Edits to a Nanobody Against RNA 3'-Terminal Phosphate Cyclase

The starting design is a nanobody (VHH), numbered sequentially, that sits against helices and loops of a bilaterian RNA 3'-terminal phosphate cyclase, possibly just one domain of it. All structures and binding outcomes here are computer predictions, not measurements.

Target sequence: MAAAVEMDGSIMEGGGQILRVTAALSCINGASIRIHKIRAGRSTPGLRPQHLSGLELVRDICCGNLEGGTVGSTEVTLIPGKIKAGKHTADPQTAGSVGLLLQVSLPCALYADGPSELCLKGGTNADMAPQIDYTIKVFKPIVEKFGVHFDCDLRMRLVSLPVLESCW

Starting design: QVQLQESGGGLVQAGGSLRLSCAASGSSSPPLMMGWYRQAPGKQRELLASITIKSYAMYADSVKDRFTISRDNAKNTVYLQINSLKPEDTAVYYCNSFHHTILLEFYDYWGQGTQVTVSS

A model of the two together, with the target as the first chain:
Amino acid sequence: MAAAVEMDGSIMEGGGQILRVTAALSCINGASIRIHKIRAGRSTPGLRPQHLSGLELVRDICCGNLEGGTVGSTEVTLIPGKIKAGKHTADPQTAGSVGLLLQVSLPCALYADGPSELCLKGGTNADMAPQIDYTIKVFKPIVEKFGVHFDCDLRMRLVSLPVLESCW
Amino acid sequence: QVQLQESGGGLVQAGGSLRLSCAASGSSSPPLMMGWYRQAPGKQRELLASITIKSYAMYADSVKDRFTISRDNAKNTVYLQINSLKPEDTAVYYCNSFHHTILLEFYDYWGQGTQVTVSS
């Protein structure tokens, strides 16, 4: 039996970045990963809704399994399957960051062997303002250079990316 | 960091073909995407084709029946086969590449360009 790769969730300042990086790499490499000590140094340890939304999106893109994935969990295991082309939607119950959802999901979707469409919904709360600026001012201009279409409806914080579609 | 070097351009008669190459150096991993653009004198730079790390190709409608993009990840090289060339295809052809860091930061690079000239 292959054991999951163990990852200390308190590194990289113990925030959401380690979760996003680890999930994306697990999906891309096809390697099961267990993350523990999730946000152990924070005043409210464990998964927040925005972190869980990203993990669930990656799980769905790779047709995988996510064990221990509940809000508050300090440990989670992602068991990736095969990355499938197609439509993937993330609709977090709370105002998750659209930019962070895109950051974790786009590399995974680009490893599919066909076209994908990412429909990412997110909130408008002030804590996400820097991620929206990064998405619009930096990320969007770069990906559009490669024919990735990027629609953003700021009234609803809806991002729809027909990644790898044959239309622009 | 990453450097892109295009080759394979030149002078060709209408109806002819060329194969453009673009080799990426300075990175140990293949780019997520690579693409080809062209810019004719007095025109905006236009996207012709792009290809993902898994070789899924996308084309502009204007060229999709004449141009073929492919990549060789072992050589970190992307190719553009351009067939049935017309004088209107005369332009500088540019390669670009799209990357991420291990921290999921995104960036791109451009080549210097290679001239394609199609005579009537």
């Amino acid at each position: 039996m292959a054991a999951a790769v163990e990852m200390d969730g308190s590194i990289m300042e113990g925030g959401g970045q380690i979760l996003r990086v680890t999930a994306a790499l697990s999906c891309i490499n096809g390697a099961s990963i267990r993350i523990h000590k999730i946000r152990a140094g924070r005043s409210t340890p464990g998964l927040r809704p925005q972190h869980l939304s990203g993990l669930e999106l990656v799980r769905d893109i790779c047709c995988g399994n996510l064990e221990g994935g509940t809000v508050g969990s300090t440990e989670v295991t992602l068991i990736p399957g095969k990355i499938k082309a197609g439509k993937h939607t993330a609709d977090p119950q709370t105002a998750g960051s659209v930019g962070l959802l895109l950051q974790v999901s786009l590399p995974c979707a680009l490893y599919a062997d066909g076209p994908s469409e990412l429909c990412l919904k997110g909130g408008t709360n002030a804590d996400m303002a820097p991620q929206i600026d990064y998405t619009i001012k930096v990320f969007k201009p770069i990906v559009e250079k490669f024919g990735v279409h990027f629609d953003c409806d700021l009234r609803m914080r809806l991002v729809s990316l027909p990644v790898l579609e044959s239309c622009w | 960091q990453v450097q892109l070097q295009e080759s394979g351009g030149g002078l060709v008669q209408a109806g002819g073909s060329l194969r453009l190459s673009c080799a990426a150096s300075g990175s140990s991993s293949p780019p997520l995407m690579m693409g080809w653009y062209r810019q004719a004198p007095g025109k905006q730079r236009e996207l012709l084709a792009s290809i993902t790390i898994k070789s899924y190709a996308m084309y502009a409608d204007s060229v999709k029946d004449r141009f073929t993009i492919s990549r060789d990840n072992a050589k970190n090289t992307v190719y553009l086969q351009i067939n049935s060339l017309k004088p209107e295809d005369t332009a500088v052809y540019y390669c670009n590449s799209f990357h991420h860091t291990i921290l999921l930061e995104f960036y791109d690079y451009w080549g210097q360009g290679t001239q394609v000239t199609v005579s009537s």

The binder's M33, S50, N96, F98 and D108 gather around target F146, while its framework residues Y37 and W110 meet target K145. CDR1 touches target L110 and Y111, CDR2 extends to target P115 and L164, and CDR3 reaches target V21 and P107. Each candidate is an edited copy of the incumbent, the best design so far, and is compared with it.

1. Problem: Binder I53 in CDR2 rests on target Y111, and D108 in CDR3 touches target I142 and F146 and forms a salt bridge with K145. Are I53L and D108E together likely to strengthen binding? Solution: No, they probably weaken it greatly. The candidate has no reliable docked position. Both edits preserve chemistry, so shape or reach may matter, but neither can be singled out.

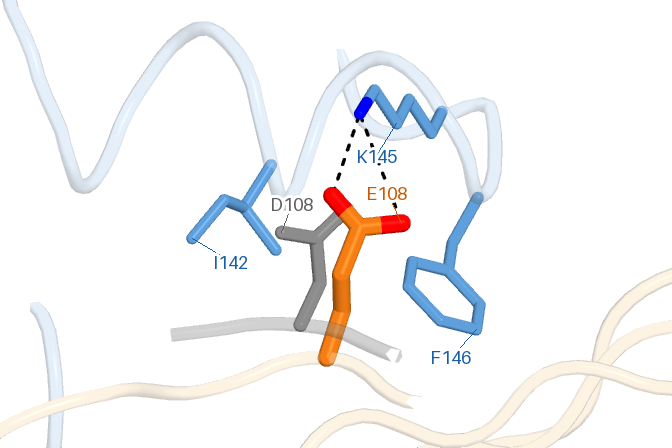
Binder edit D108E beside target I142, K145 and F146, with the old side chain gray, the new one orange and target residues blue. Only one of the repeated predictions is pictured each time, with dashes for its possible hydrogen bonds; the text follows the consensus of the predictions, so the two can differ.

2. Problem: Binder S50 in CDR2 lies against target F146 and hydrogen-bonds to its backbone. F98 in CDR3 contacts target L106, L110, I142, V143 and F146. If the incumbent acquires S50V and F98S, which direction would predicted binding move? Solution: Sharply downward. No convincing complex emerges. Valine lacks the hydroxyl and serine cannot cover a hydrophobic patch, so either edit could be responsible.

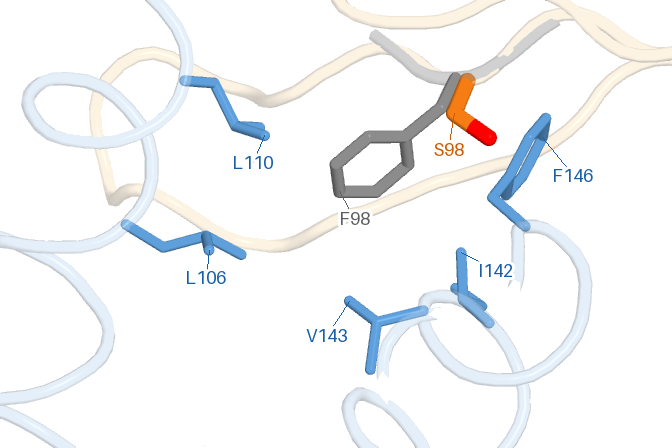
F98S, overlaid on the earlier pose, with target L110, I142 and F146.

3. Problem: Binder A57 in CDR2 has no consistent target contact, while F98 lies on the hydrophobic patch. Say we engineer in A57P and F98L. Gain, loss, or no real change in predicted binding? Solution: Gain, and this becomes the incumbent. L98 keeps only target F146, and P57 grazes target S166. Binder Y56 and M58 pick up S166, and M58 also E165, though a few contacts elsewhere disappear. Proline may steady CDR2, or leucine may let the binder settle differently; their effects cannot be separated.

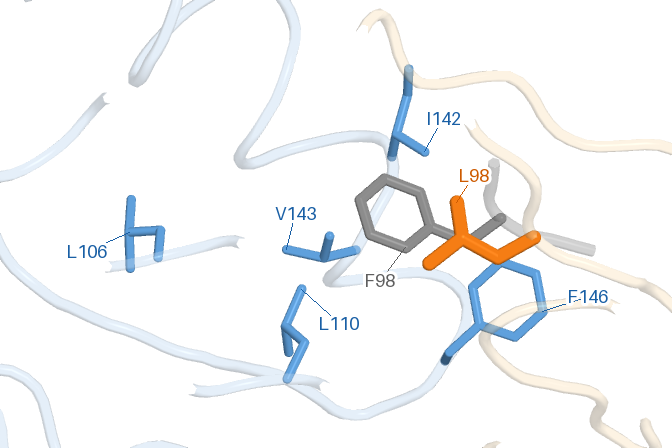
F98L among target L106, L110, I142, V143 and F146.

4. Problem: Binder S50 and L98 both touch target F146. If S50D and L98R were the only differences from the incumbent, would predicted binding remain the same? Solution: No, it would decrease steeply, with no dependable binding arrangement. Burying either charge beside an aromatic ring is probably costly.

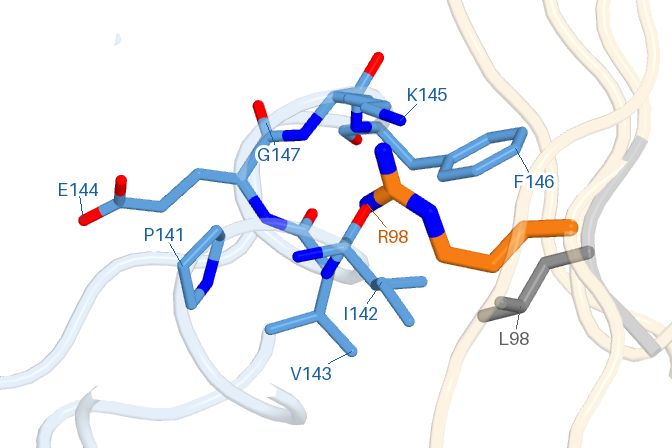
L98R, overlaid on the earlier pose, near target I142, K145 and F146.

5. Problem: Binder M34 in CDR1 only brushes target F146. Will M34Q let the binder engage the target more strongly? Solution: No, far less strongly, by prediction. The candidate finds no clear placement. So slight a contact cannot explain this, but the position usually faces a nanobody's core, where a polar amide may disturb the fold.

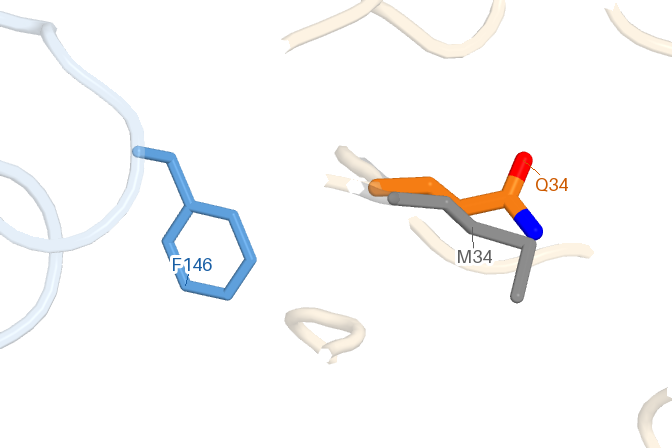
M34Q near target F146.

6. Problem: Binder L104 in CDR3 now nestles against target L25 and P107. Is L104G likely to strengthen binding? Solution: No, it probably weakens it. G104 merely skims target Q103, and binder Y56 and M58 lose target S166. Removing the side chain presumably removes a hydrophobic anchor for the loop.

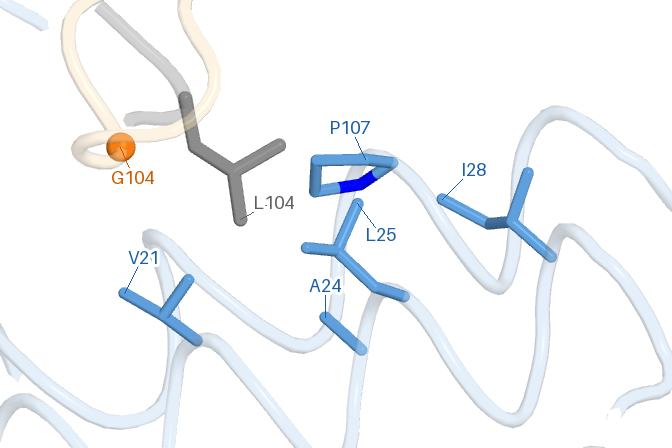
L104G facing target V21, L25 and P107.

7. Problem: Binder L32 in CDR1 leans on target L110 and Y111. In a hypothetical where the incumbent acquires L32V, which direction would binding move? Solution: Upward, most likely, and the edit is kept. V32 holds both contacts, and binder K54 gains a hydrogen bond to the backbone of target Y111. A shorter nonpolar side chain may allow a closer fit.

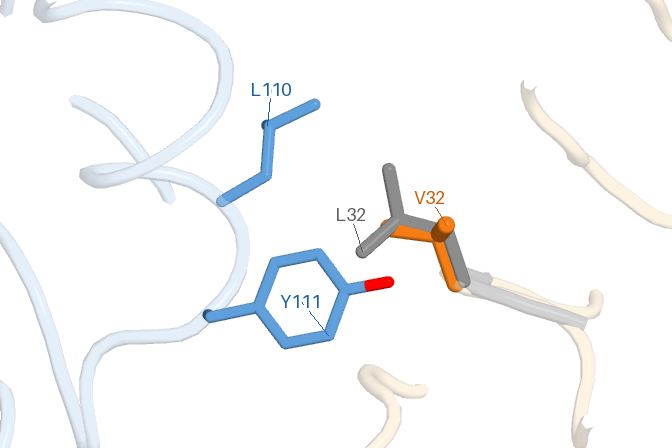
L32V against target L110 and Y111.

8. Problem: Binder V32 touches target L110 and Y111. Say we introduce V32R. Gain, loss, or no real change in predicted binding? Solution: A large loss. R32 hydrogen-bonds to target N29 and retains Y111, but leaves L110, and binder K54 loses its hydrogen bond. A long, charged side chain seems ill suited to this hydrophobic spot.

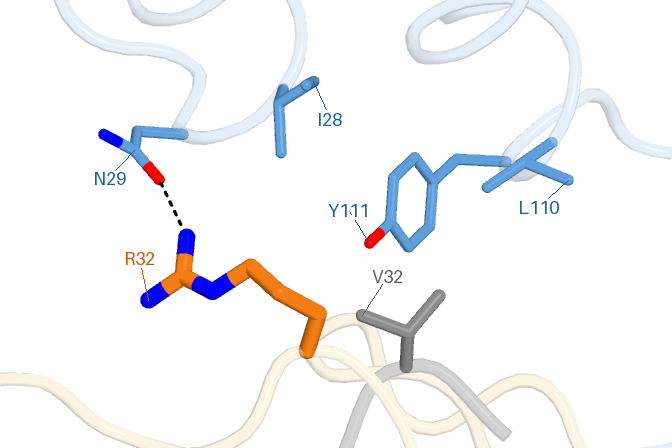
V32R with target I28, N29, L110 and Y111.

9. Problem: Binder D108 contacts target F146 and pairs with the positive charge of target K145. If D108M were the only difference, would predicted binding remain the same? Solution: No, it would decrease. M108 touches target I142, K145 and F146 but forms no salt bridge. The extra packing apparently cannot replace the charge pair.

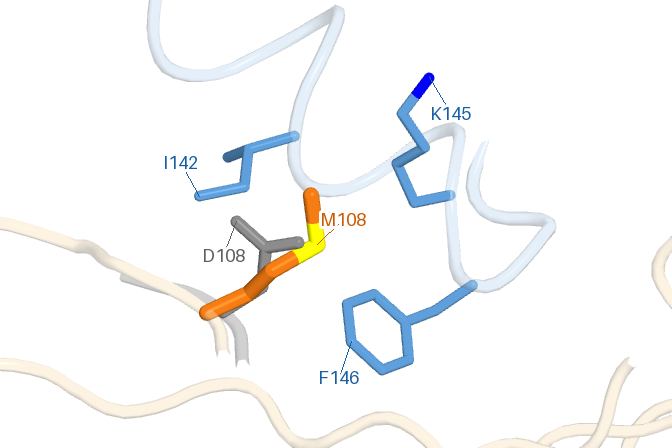
D108M beside target I142, K145 and F146.

10. Problem: Binder M58 in CDR2 spans target L164, E165, S166 and W168, while L103 in CDR3 grazes target V21. Will M58N and L103G let the binder engage more strongly? Solution: No, it is expected to engage less strongly. N58 only skims target F146 and G147, and G103 still grazes V21. Losing methionine's broad coverage is a plausible cause, though glycine could also loosen CDR3.

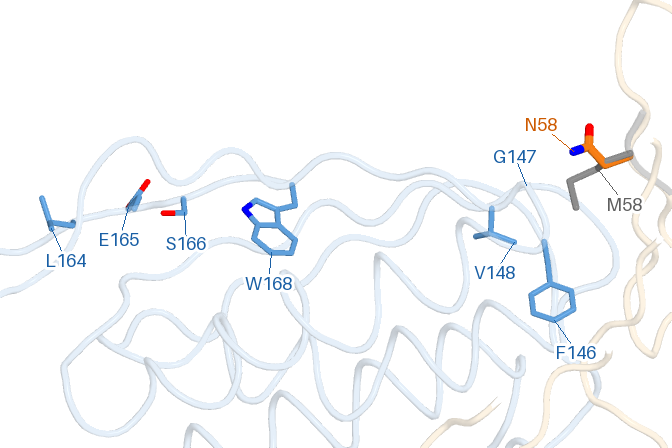
M58N with target F146, G147, L164 and W168.

11. Problem: Binder G35 in CDR1 makes marginal contact with target F146. Is G35P likely to strengthen binding? Solution: No, it probably weakens it severely. P35 presses on F146, but binder S50 and framework L47 lose their packing there, and L47 also leaves target W168. Proline may crowd its neighbours or distort the strand.

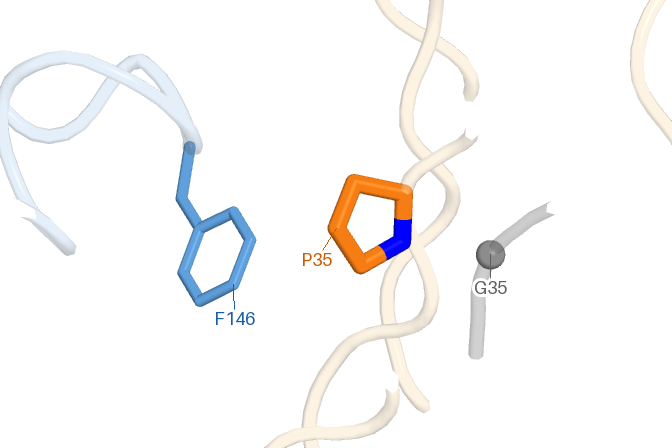
G35P next to target F146.

12. Problem: Binder I53 touches target Y111, and Y56 in CDR2 covers target G114, P115 and L164. If the incumbent acquires I53F and Y56E, which direction would binding move? Solution: Far downward, most likely. No credible complex is found. Glutamate gives up aromatic packing and brings negative charge near target D113, a possible cause, though phenylalanine's share is unknown.

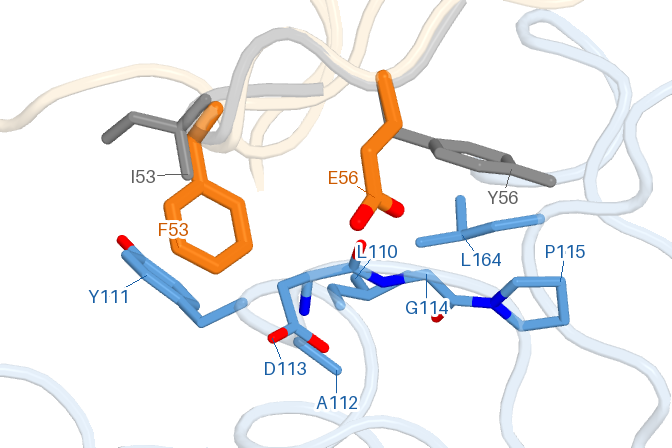
I53F and Y56E, overlaid on the earlier pose, with target Y111, D113, P115 and L164.

13. Problem: Binder L104 sits on target L25 and P107. Say we make L104S. Gain, loss, or no real change in predicted binding? Solution: A heavy loss. S104 hydrogen-bonds to the backbone of target Q103 and binder I102 takes up target L25, but binder T52 and M58 lose target L164. As with glycine, the missing hydrophobic bulk probably matters.

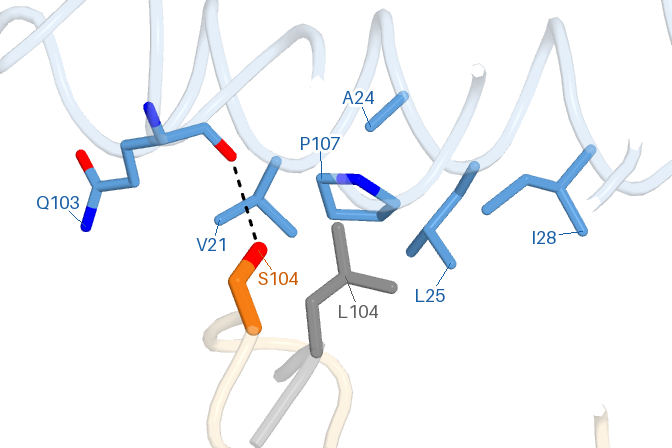
L104S near target L25, Q103 and P107.

14. Problem: Binder Y56 rests on target G114, P115 and L164, and L103 lightly touches target V21. If Y56H and L103N were the only differences, would predicted binding remain the same? Solution: No, it would decrease. H56 just brushes target D113 and G114, while N103 stays marginal at V21. The smaller, more polar ring may cover these loops poorly, although the edits are not tested separately.

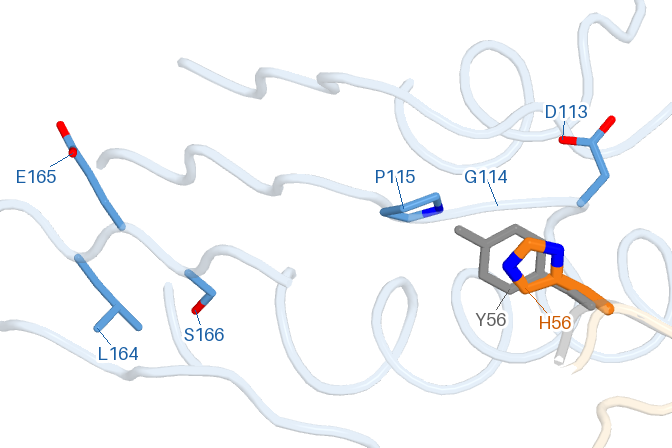
Y56H with target D113, G114, P115 and L164.

15. Problem: Binder Y59 in CDR2 skirts target S166, C167 and W168, and L104 contacts target L25 and P107. Will Y59E and L104V let the binder engage more strongly? Solution: No, much less strongly, as modelled. E59 has no lasting target contact, whereas V104 keeps both partners and adds target V21. Binder L47 loses target F146, and K54 loses its hydrogen bond. The glutamate may be responsible, but valine cannot be cleared.

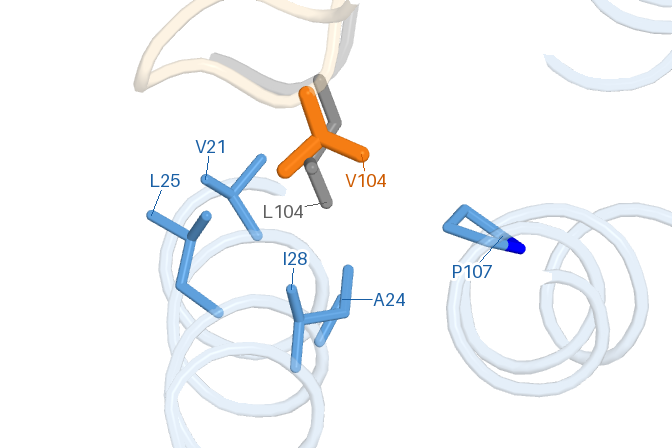
L104V among target V21, L25 and P107.

16. Problem: Binder M34 brushes target F146, and I53 lies on target Y111. Are M34W and I53Y likely to strengthen binding? Solution: Yes, likely, and both are kept. W34 still only brushes F146, and Y53 stays on Y111, so the contacts leave the gain unexplained. Tryptophan might fill the core better, or tyrosine might pair well with the target's ring.

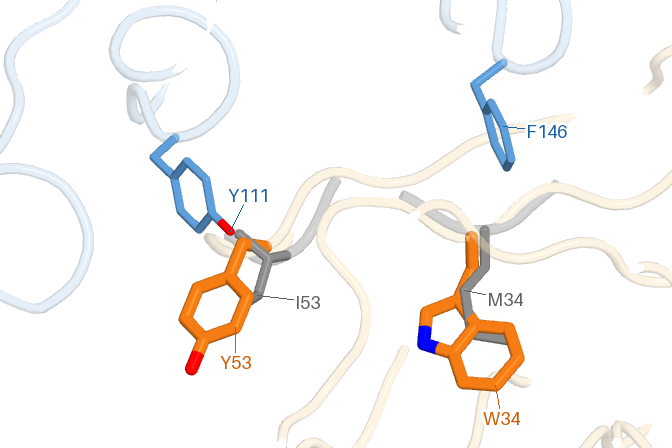
I53Y and M34W with target Y111 and F146.

This candidate is the overall best. It carries L32V, M34W, I53Y, A57P and F98L, has a confidently modelled interface, and is predicted to bind far better than the start.

Final design: QVQLQESGGGLVQAGGSLRLSCAASGSSSPPVMWGWYRQAPGKQRELLASITYKSYPMYADSVKDRFTISRDNAKNTVYLQINSLKPEDTAVYYCNSLHHTILLEFYDYWGQGTQVTVSS

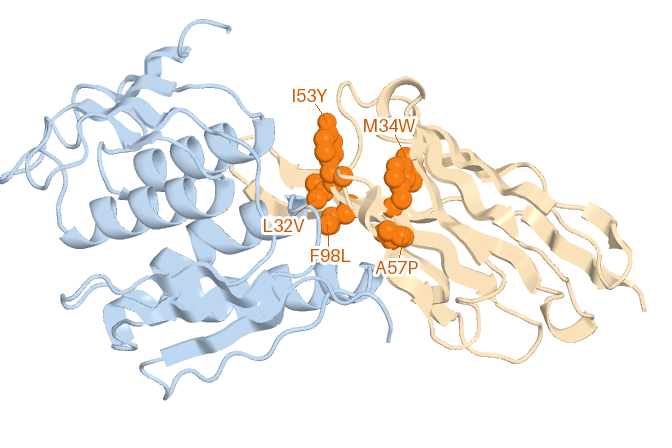
The final complex, with the target pale blue, the binder pale orange and side chains that differ from the start as orange spheres.

The predictions favor an uncharged, largely hydrophobic surround for target F146, supplied by binder M33, L47, N96 and L98, with S50 hydrogen-bonding to the target backbone. Next door, target K145 is best served by aspartate at binder 108, while Y37 bonds to its backbone. Target L110 and Y111 suit a compact valine at binder 32 and accommodate tyrosine at 53. Target L25 and P107 favor leucine at binder 104, and the loops around target P115 and L164 to W168 appear to want the broad side chains of binder Y56 and M58.

The predictions argue against arginine at binder 32, glutamine at 34, proline at 35, glycine or serine at 104, and losing the charge at 108. On the less certain evidence of paired edits, they also discourage replacing S50, putting serine or arginine at 98, and making 56, 58 or 59 smaller and more polar.